The target is a DUF4926 domain-containing protein from Corynebacterium, and the sequence studied may be a single domain of it. The site is a surface of strands and loops that mixes nonpolar and acidic side chains.

Target sequence: MPFNLFQTVRLTTDIPADESIDPPEPALSAGTTGTVVDLLDGTAYLVEFADDQGRTIALPALTEDQITRA

Starting antibody Fv: VH: QVQLVQSGAEVKKPGSSVKVSCKASGGFTIISLFSWVRQAPGQGLEWMGGIITDNLKPNYAQKFQGRVTITADESTSTAYMELSSLRSEDTAVYYCARLYYDGELKEFWGQGTLVTVSS VL: DIVMTQSPDSLAVSLGERATINCKSSQSLVSKLYGRELLAWYQQKPGQPPKLLIYWGSTRASGVPDRFSGSGSGTDFTLTISSLQAEDVAVYYCQQMFPFPFTFGQGTKVEIK

In silico complex, binder last:
Amino acid sequence: MPFNLFQTVRLTTDIPADESIDPPEPALSAGTTGTVVDLLDGTAYLVEFADDQGRTIALPALTEDQITRA
Amino acid sequence: QVQLVQSGAEVKKPGSSVKVSCKASGGFTIISLFSWVRQAPGQGLEWMGGIITDNLKPNYAQKFQGRVTITADESTSTAYMELSSLRSEDTAVYYCARLYYDGELKEFWGQGTLVTVSS
Amino acid sequence: DIVMTQSPDSLAVSLGERATINCKSSQSLVSKLYGRELLAWYQQKPGQPPKLLIYWGSTRASGVPDRFSGSGSGTDFTLTISSLQAEDVAVYYCQQMFPFPFTFGQGTKVEIK
Repeated sequence: MPFNLFQTVRLTTDIPADESIDPPEPALSAGTTGTVVDLLDGTAYLVEFADDQGRTIALPALTEDQITRA
Repeated sequence: QVQLVQSGAEVKKPGSSVKVSCKASGGFTIISLFSWVRQAPGQGLEWMGGIITDNLKPNYAQKFQGRVTITADESTSTAYMELSSLRSEDTAVYYCARLYYDGELKEFWGQGTLVTVSS
Repeated sequence: DIVMTQSPDSLAVSLGERATINCKSSQSLVSKLYGRELLAWYQQKPGQPPKLLIYWGSTRASGVPDRFSGSGSGTDFTLTISSLQAEDVAVYYCQQMFPFPFTFGQGTKVEIK
């Protein structure tokens, strides 16, 4: 089932930190919620994860099986 | 047709608060990002913060962190922005904007609310 | 917060000529694999709210004429008006749209020469 733009989703798996980019992105644990911010080719999604102040800390591209409805 | 109708102009004293409303005529059925953007006289646009209707968690620009509160009420299809500890430099037109996707990105803007802060 | 810097601050262009507005971000706006540029362009005419012109770097919003185009990637972005019309006199803003918080450029005023 496809996810829509701005929909809240939840990680089904851990996502490792990415220190190869600027700014670096922290690791994310399974169960963490995020927001769909782009619909990549219908097989992947750009998902925004934010800190407790709502500032984005990571923008990973995730496949449908890495997220679920929150 | 989607319309955003904002509350009327306000005149405020320094140190007080203002709460501006933004009612969406089509309701909140499509998940949307509501943004608040202000524009001081003769100045550019300044993004203050936003809220996504699916999780109702607000996001704030650093400049306004601690002074701004953004909320949304699904039952009345209304978004709100409250700015506290007002100063004269907060005199501006305050806009709400609704961004959503229905096969393409669409964004609609309210008419703007003038807030004047003067002693 | 990401800083968006536009150039020039103002621009005078003859009717029918090309107008070019540049926008530079303090951080890359490129998303990972197959992502789009998370950048928008707005037009604001006097006394009106802004109007979305371009989103995802280069996609025209509904109803926006073909003469408007967006390009660029990473930190450098361009709005081009291929043949300036009288109704295009406005202030143009770029906006970074993710990560939060969003930020606008300072604006570029476009006038008829």

Numbering is sequential along each chain. Antibody residues are labelled heavy or light, and all others belong to the target. Both the structures and the binding changes come from a computational model, not from measurement.

At the outset, heavy I31, L33, I52 and L99 and light F98 surround target F6, while light CDR-L1 reaches target D18 and D38. Each variant is compared with the parent sequence, the best design up to that point.

## Variant 1

Two light substitutions, L to H at position 29 and E to R at position 37, are predicted to improve binding. Neither original residue has a steady contact. Light H29 now touches target P23, and light R37 packs against D38 and L40, taking over the D38 salt bridge from light R36. Reversing the charge beside an aspartate plausibly helps, although neither substitution is tested alone. This becomes the parent sequence.

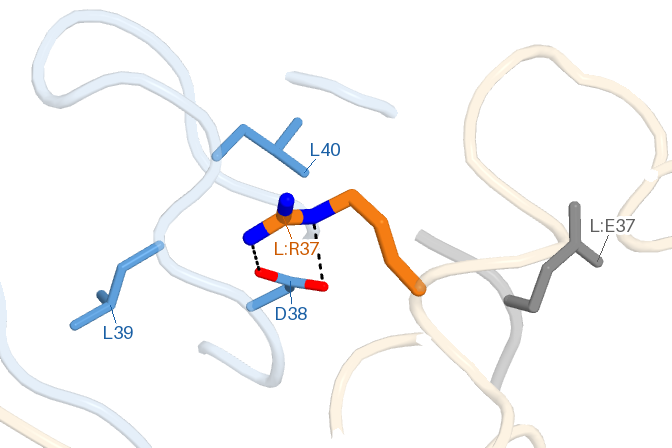
Light E to R at position 37 near target D38, L39 and L40, with the old side chain gray, the new one orange and the target blue. The close-ups each come from a single predicted structure, whose polar contacts are dashed; some don't hold up in repeat predictions, and the text doesn't count them.

## Variant 2

Heavy I to T at position 31, with light F to V at 98 and P to E at 99, is predicted to impair binding severely. The original residues cover target F6, Q7, V37 and T56. The variant cannot be placed reliably, so any explanation is tentative, but less nonpolar surface around F6 may contribute.

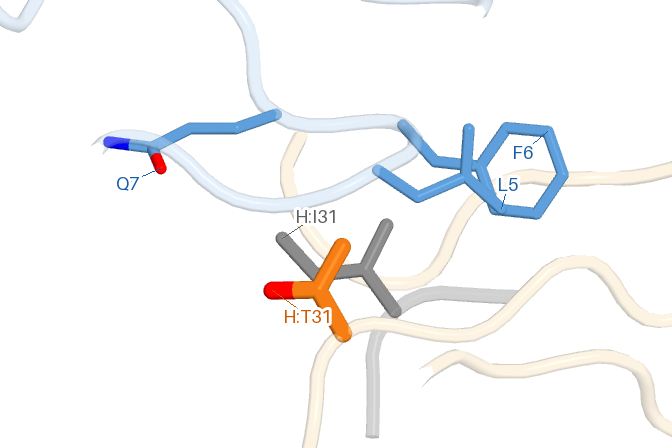
Heavy I to T at position 31, with target L5, F6 and Q7.

## Variant 3

In the light chain, Y to R at position 34, R to M at 37 and P to D at 99 are predicted to weaken binding. Light R34 only grazes the surface where tyrosine packs against target L40, L46 and A61, and light M37 gives up the D38 salt bridge. Light D99 hydrogen-bonds to T56 but brings its negative charge near E48, probably at a cost. The pose also shifts.

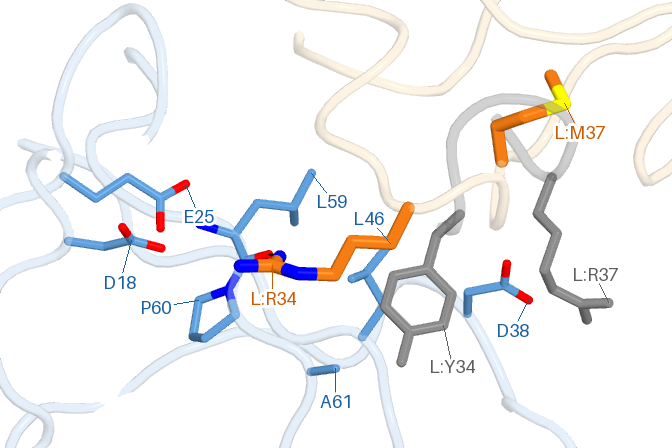
Light Y to R at position 34 and R to M at 37, with target D18, E25, D38, L46, L59, P60 and A61.

## Variant 4

Heavy D to Y at position 54 and Y to W at 101 are together predicted to impair binding. Heavy Y54 packs against target Q7 and T8 but loses both of the aspartate's hydrogen bonds to T8. Since heavy W101 retains the L5 and L39 contacts, the lost bonds are the likelier cause.

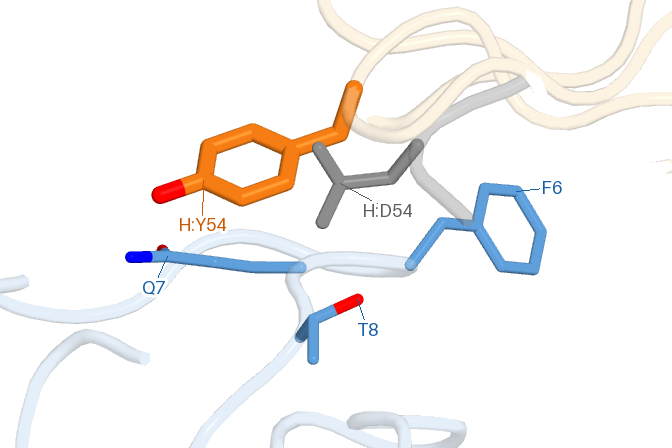
Heavy D to Y at position 54, with target F6, Q7 and T8.

## Variant 5

Light H to R at position 29, K to M at 32 and F to V at 98 leave predicted binding about unchanged. Contacts with target P23, I21, F6 and V37 fade at these positions, along with the D18 salt bridge. New hydrogen bonds from heavy N55, heavy Y101 and light R37 may compensate. The parent sequence is retained.

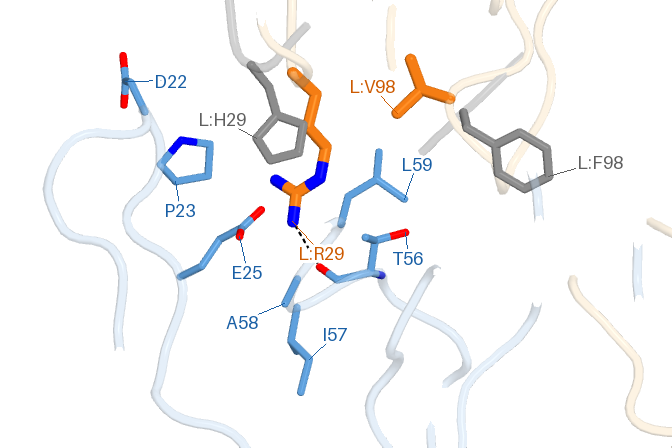
Light F to V at position 98 and H to R at 29, with target D22, P23, E25, T56, I57, A58 and L59.

## Variant 6

In heavy CDR-H3, Y to V at position 100 and Y to N at 101 are predicted to weaken binding. Heavy Y100 only brushes target F6, whereas heavy Y101 spans L5 and L39. Asparagine reaches L5 alone, suggesting that a large ring suits this pair of leucines better.

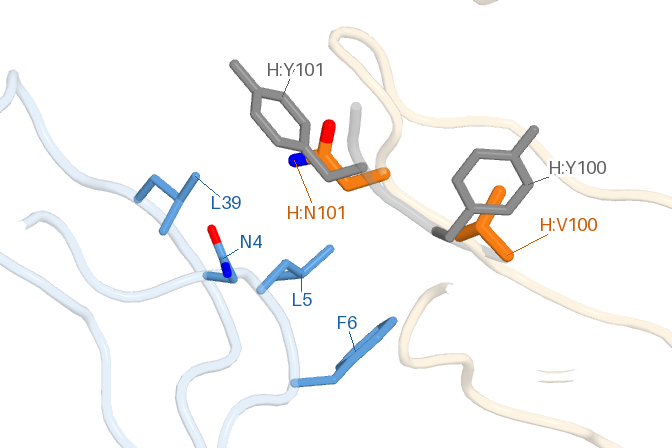
Heavy Y to N at position 101 and Y to V at 100, with target N4, L5, F6 and L39.

## Variant 7

Light R to Y at position 37 and L to N at 38 are predicted to impair binding. The tyrosine holds neither target D38 nor L40, and the polar asparagine largely gives up packing on L46. Light R36 regains its D38 salt bridge, apparently without making up the difference.

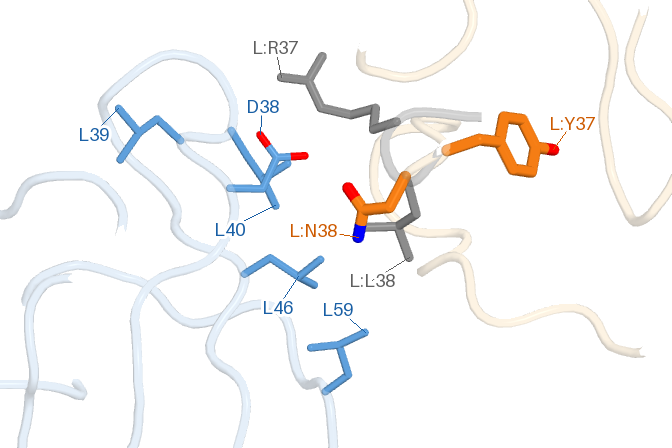
Light R to Y at position 37 and L to N at 38, with target D38, L39, L40, L46 and L59.

## Variant 8

With light R to K at position 37 and F to I at 98, the model predicts weaker binding. Lysine keeps the charge but not the hold on target D38 and L40, perhaps because it lacks arginine's broad guanidinium group. Light I98 loses F6 and V37, and the pose shifts. Valine there is tolerated in variant 5, so the missing ring alone is an unlikely explanation.

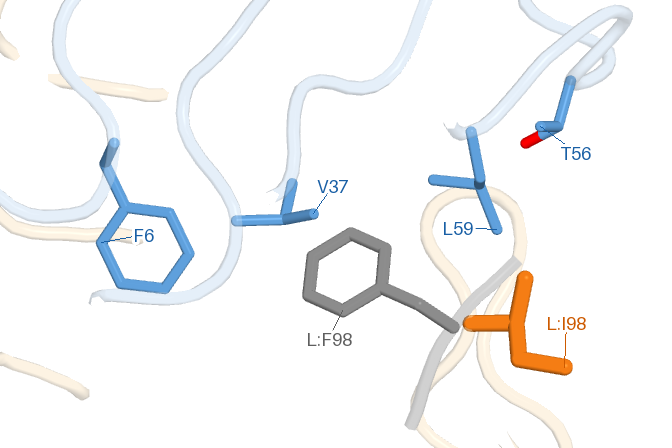
Light F to I at position 98, with target F6, V37, T56 and L59.

## Variant 9

In light CDR-L3, P to V at position 99 and P to G at 101 are predicted to strengthen binding. Light V99 trades proline's contact with target T56 for packing on F6 and T35 and a backbone hydrogen bond to E48. Unlike proline, valine has an amide hydrogen to donate. Light 101 makes no steady contact either way, though glycine may free the loop. Light F98 leaves F6 and V37, while light H29 gains E25 and T56. Both substitutions enter the parent sequence.

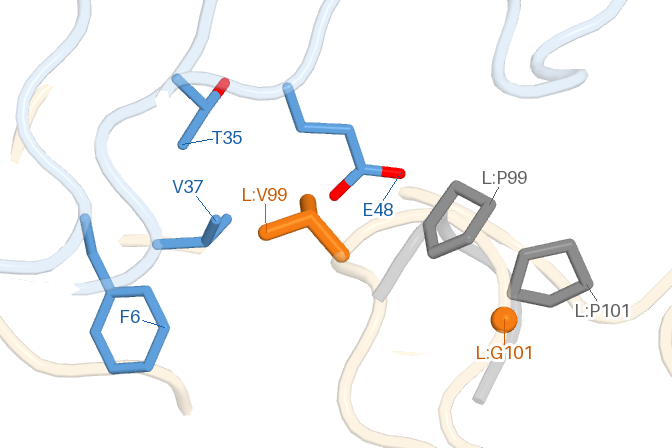
Light P to V at position 99 and P to G at 101, with target F6, T35, V37 and E48 and the old binder overlaid on the new pose.

## Variant 10

Heavy I to S at position 30, with light S to K at both 28 and 31, is predicted to improve binding. Direct contacts explain little: heavy 30 makes no steady contact, and the lysines only skim the target around I21. Positive charge near this acidic loop may help, and packing is gained between light K32 and D18 and between light V99 and V37. All three substitutions carry forward.

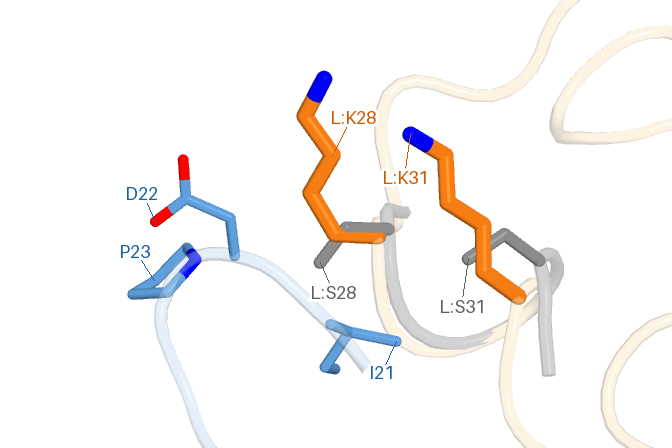
Light S to K at positions 28 and 31, with target I21, D22 and P23.

## Variant 11

Heavy S to E at position 32 and N to A at 55, plus light H to L at 29, are predicted to weaken binding sharply. Heavy 32 grazes target F6 either way, but heavy A55 cannot keep the hydrogen bond to T8. Light L29 loses histidine's packing on I21, E25, T56 and I57, as well as its hydrogen bonds to E25 and the T56 backbone. Losses at both patches probably contribute.

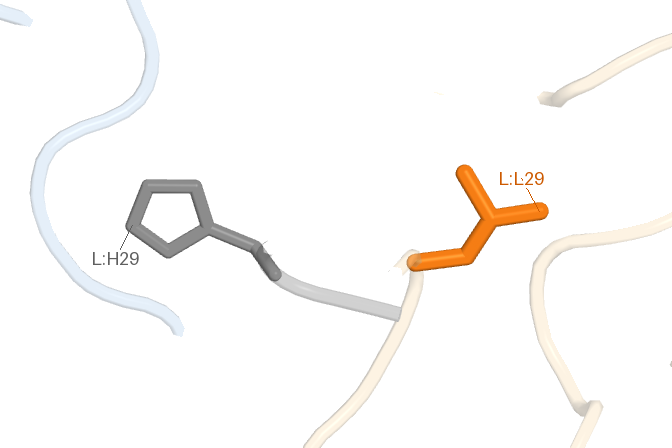
Light H to L at position 29, with the old binder overlaid on the new pose and no target residue near enough to draw.

## Variant 12

Light H to L at position 29, now with light K to S at 31, is predicted to impair binding greatly. Leucine packs against target E25, T56 and A58 but cannot replace histidine's hydrogen bonds, which suggests that packing alone is insufficient here. Light S31 also removes a positive charge and a faint contact with I21.

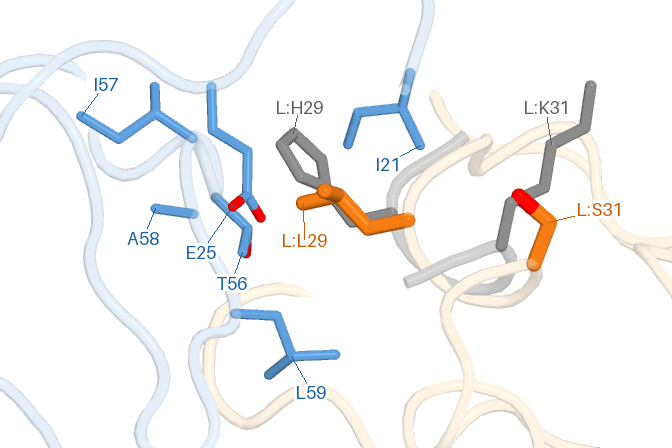
Light H to L at position 29 and K to S at 31, with target I21, E25, T56, I57, A58 and L59.

## Variant 13

Heavy D to E at position 54, with light G to L at 35 and F to T at 100, is predicted to weaken binding. Heavy E54 adds contacts with target Q7 and T8, while light L35 makes no steady ones. Light T100 exchanges packing on E48 and A50 for hydrogen bonds to E48 and T56. These gains apparently fail to offset the missing ring and light H29's lost hydrogen bonds.

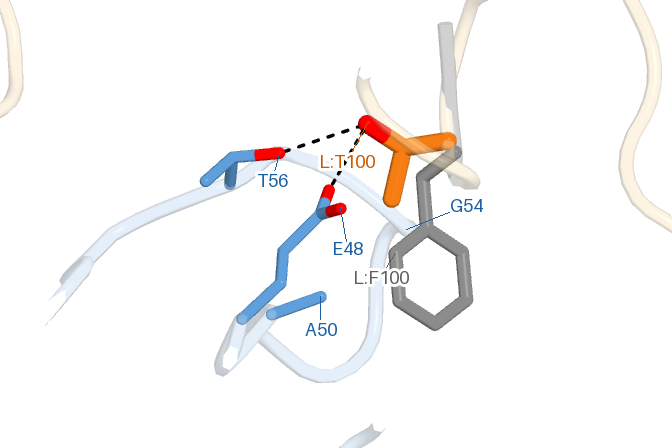
Light F to T at position 100, with target E48, A50, G54 and T56.

## Variant 14

Heavy N to Y at position 55, with light K to W at 31 and V to H at 99, is predicted to impair binding markedly. Heavy Y55 replaces a hydrogen bond to target T8 with packing, and light W31 finds no steady partner. Light H99 keeps T35 and the backbone bond to E48 but loses F6 and V37, perhaps being too bulky and polar for that spot. Light H29 again loses its hydrogen bonds.

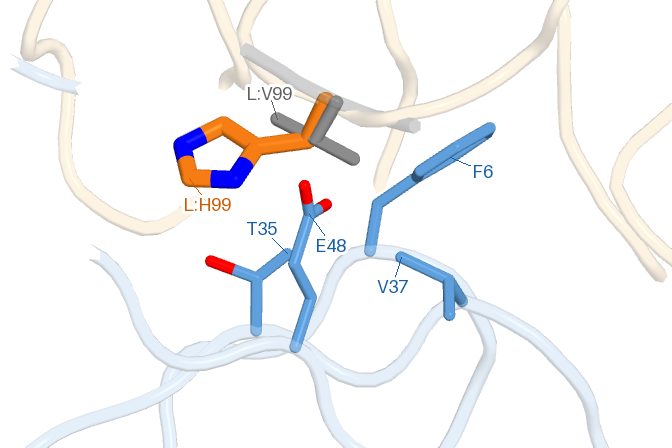
Light V to H at position 99, with target F6, T35, V37 and E48.

## Variant 15

Light K to S at position 28, K to P at 32 and F to S at 100 are predicted to weaken binding substantially. Light 28 remains peripheral, but proline forfeits all of light K32's contacts, including salt bridges to target D18 and E25 and a hydrogen bond to the L59 backbone. Light S100 trades packing for hydrogen bonds. Since methionine at light 32 is tolerated in an earlier parent sequence, the cost may reflect the lysine's expanded role, proline's rigidity or the accompanying substitutions.

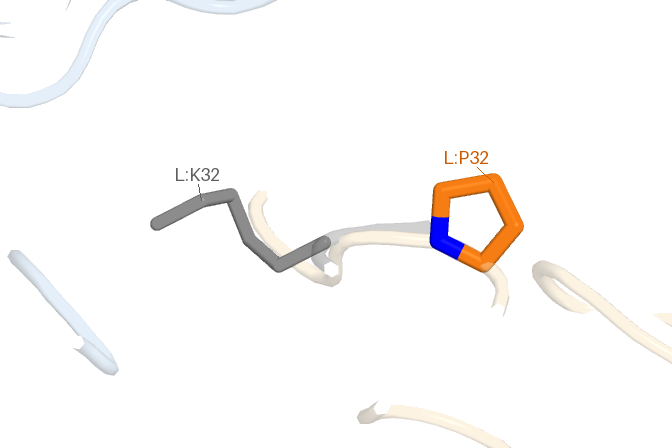
Light K to P at position 32, with the old binder overlaid on the new pose and no target residue near enough to draw.

## Variant 16

Heavy T to N at position 29 and light R to S at 36 have little effect on predicted binding. Neither position has a steady contact before or after, and target D38 is already paired with light R37. The parent sequence stands.

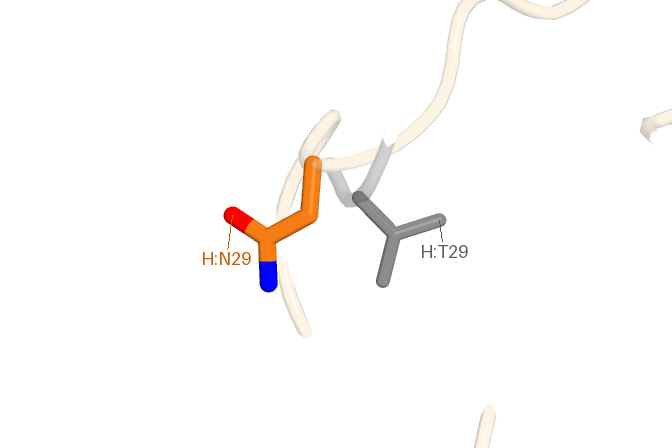
Heavy T to N at position 29, with no target residue near enough to draw.

## What the predictions favor

The best design is variant 10, which combines the substitutions of variants 1, 9 and 10. It is predicted to bind far better than the starting antibody, and its interface is modelled with confidence.

Final sequence: VH: QVQLVQSGAEVKKPGSSVKVSCKASGGFTSISLFSWVRQAPGQGLEWMGGIITDNLKPNYAQKFQGRVTITADESTSTAYMELSSLRSEDTAVYYCARLYYDGELKEFWGQGTLVTVSS VL: DIVMTQSPDSLAVSLGERATINCKSSQKHVKKLYGRRLLAWYQQKPGQPPKLLIYWGSTRASGVPDRFSGSGSGTDFTLTISSLQAEDVAVYYCQQMFVFGFTFGQGTKVEIK

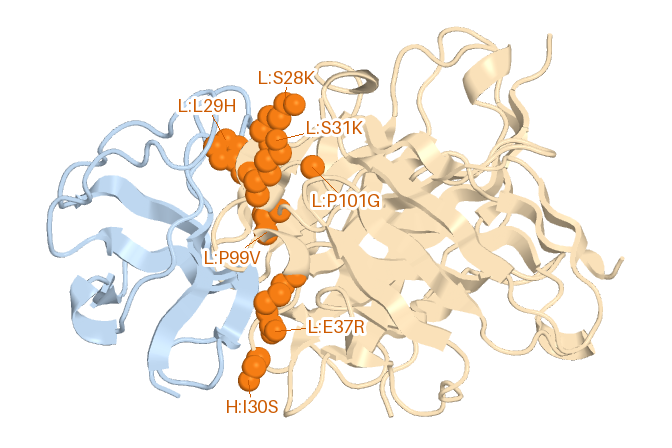
The whole final complex, with the target pale blue, the binder pale orange and side chains that differ from the start as orange spheres.

The predictions favor a nonpolar enclosure for target F6, built from heavy I31, L33, I52 and L99 and light V99, which also bonds to E48 through its backbone. Aromatic rings suit heavy 101 against target L5 and L39, light 34 against L40, L46 and A61, and light 100 against E48, A50 and G54. Light L38 adds nonpolar packing on L46.

The polar parts of the site call for specific partners: arginine at light 37 for target D38, lysine at light 32 for D18 and E25, histidine at light 29 for E25 and the T56 backbone, and hydrogen-bonding side chains at heavy 54 and 55 for T8.

The predictions argue against acidic residues or histidine at light 99, leucine at light 29, proline at light 32, tyrosine at heavy 54 or 55, and small polar replacements for the rings at heavy 101 and light 100. Because every variant combines substitutions, these preferences remain inferences about the individual positions.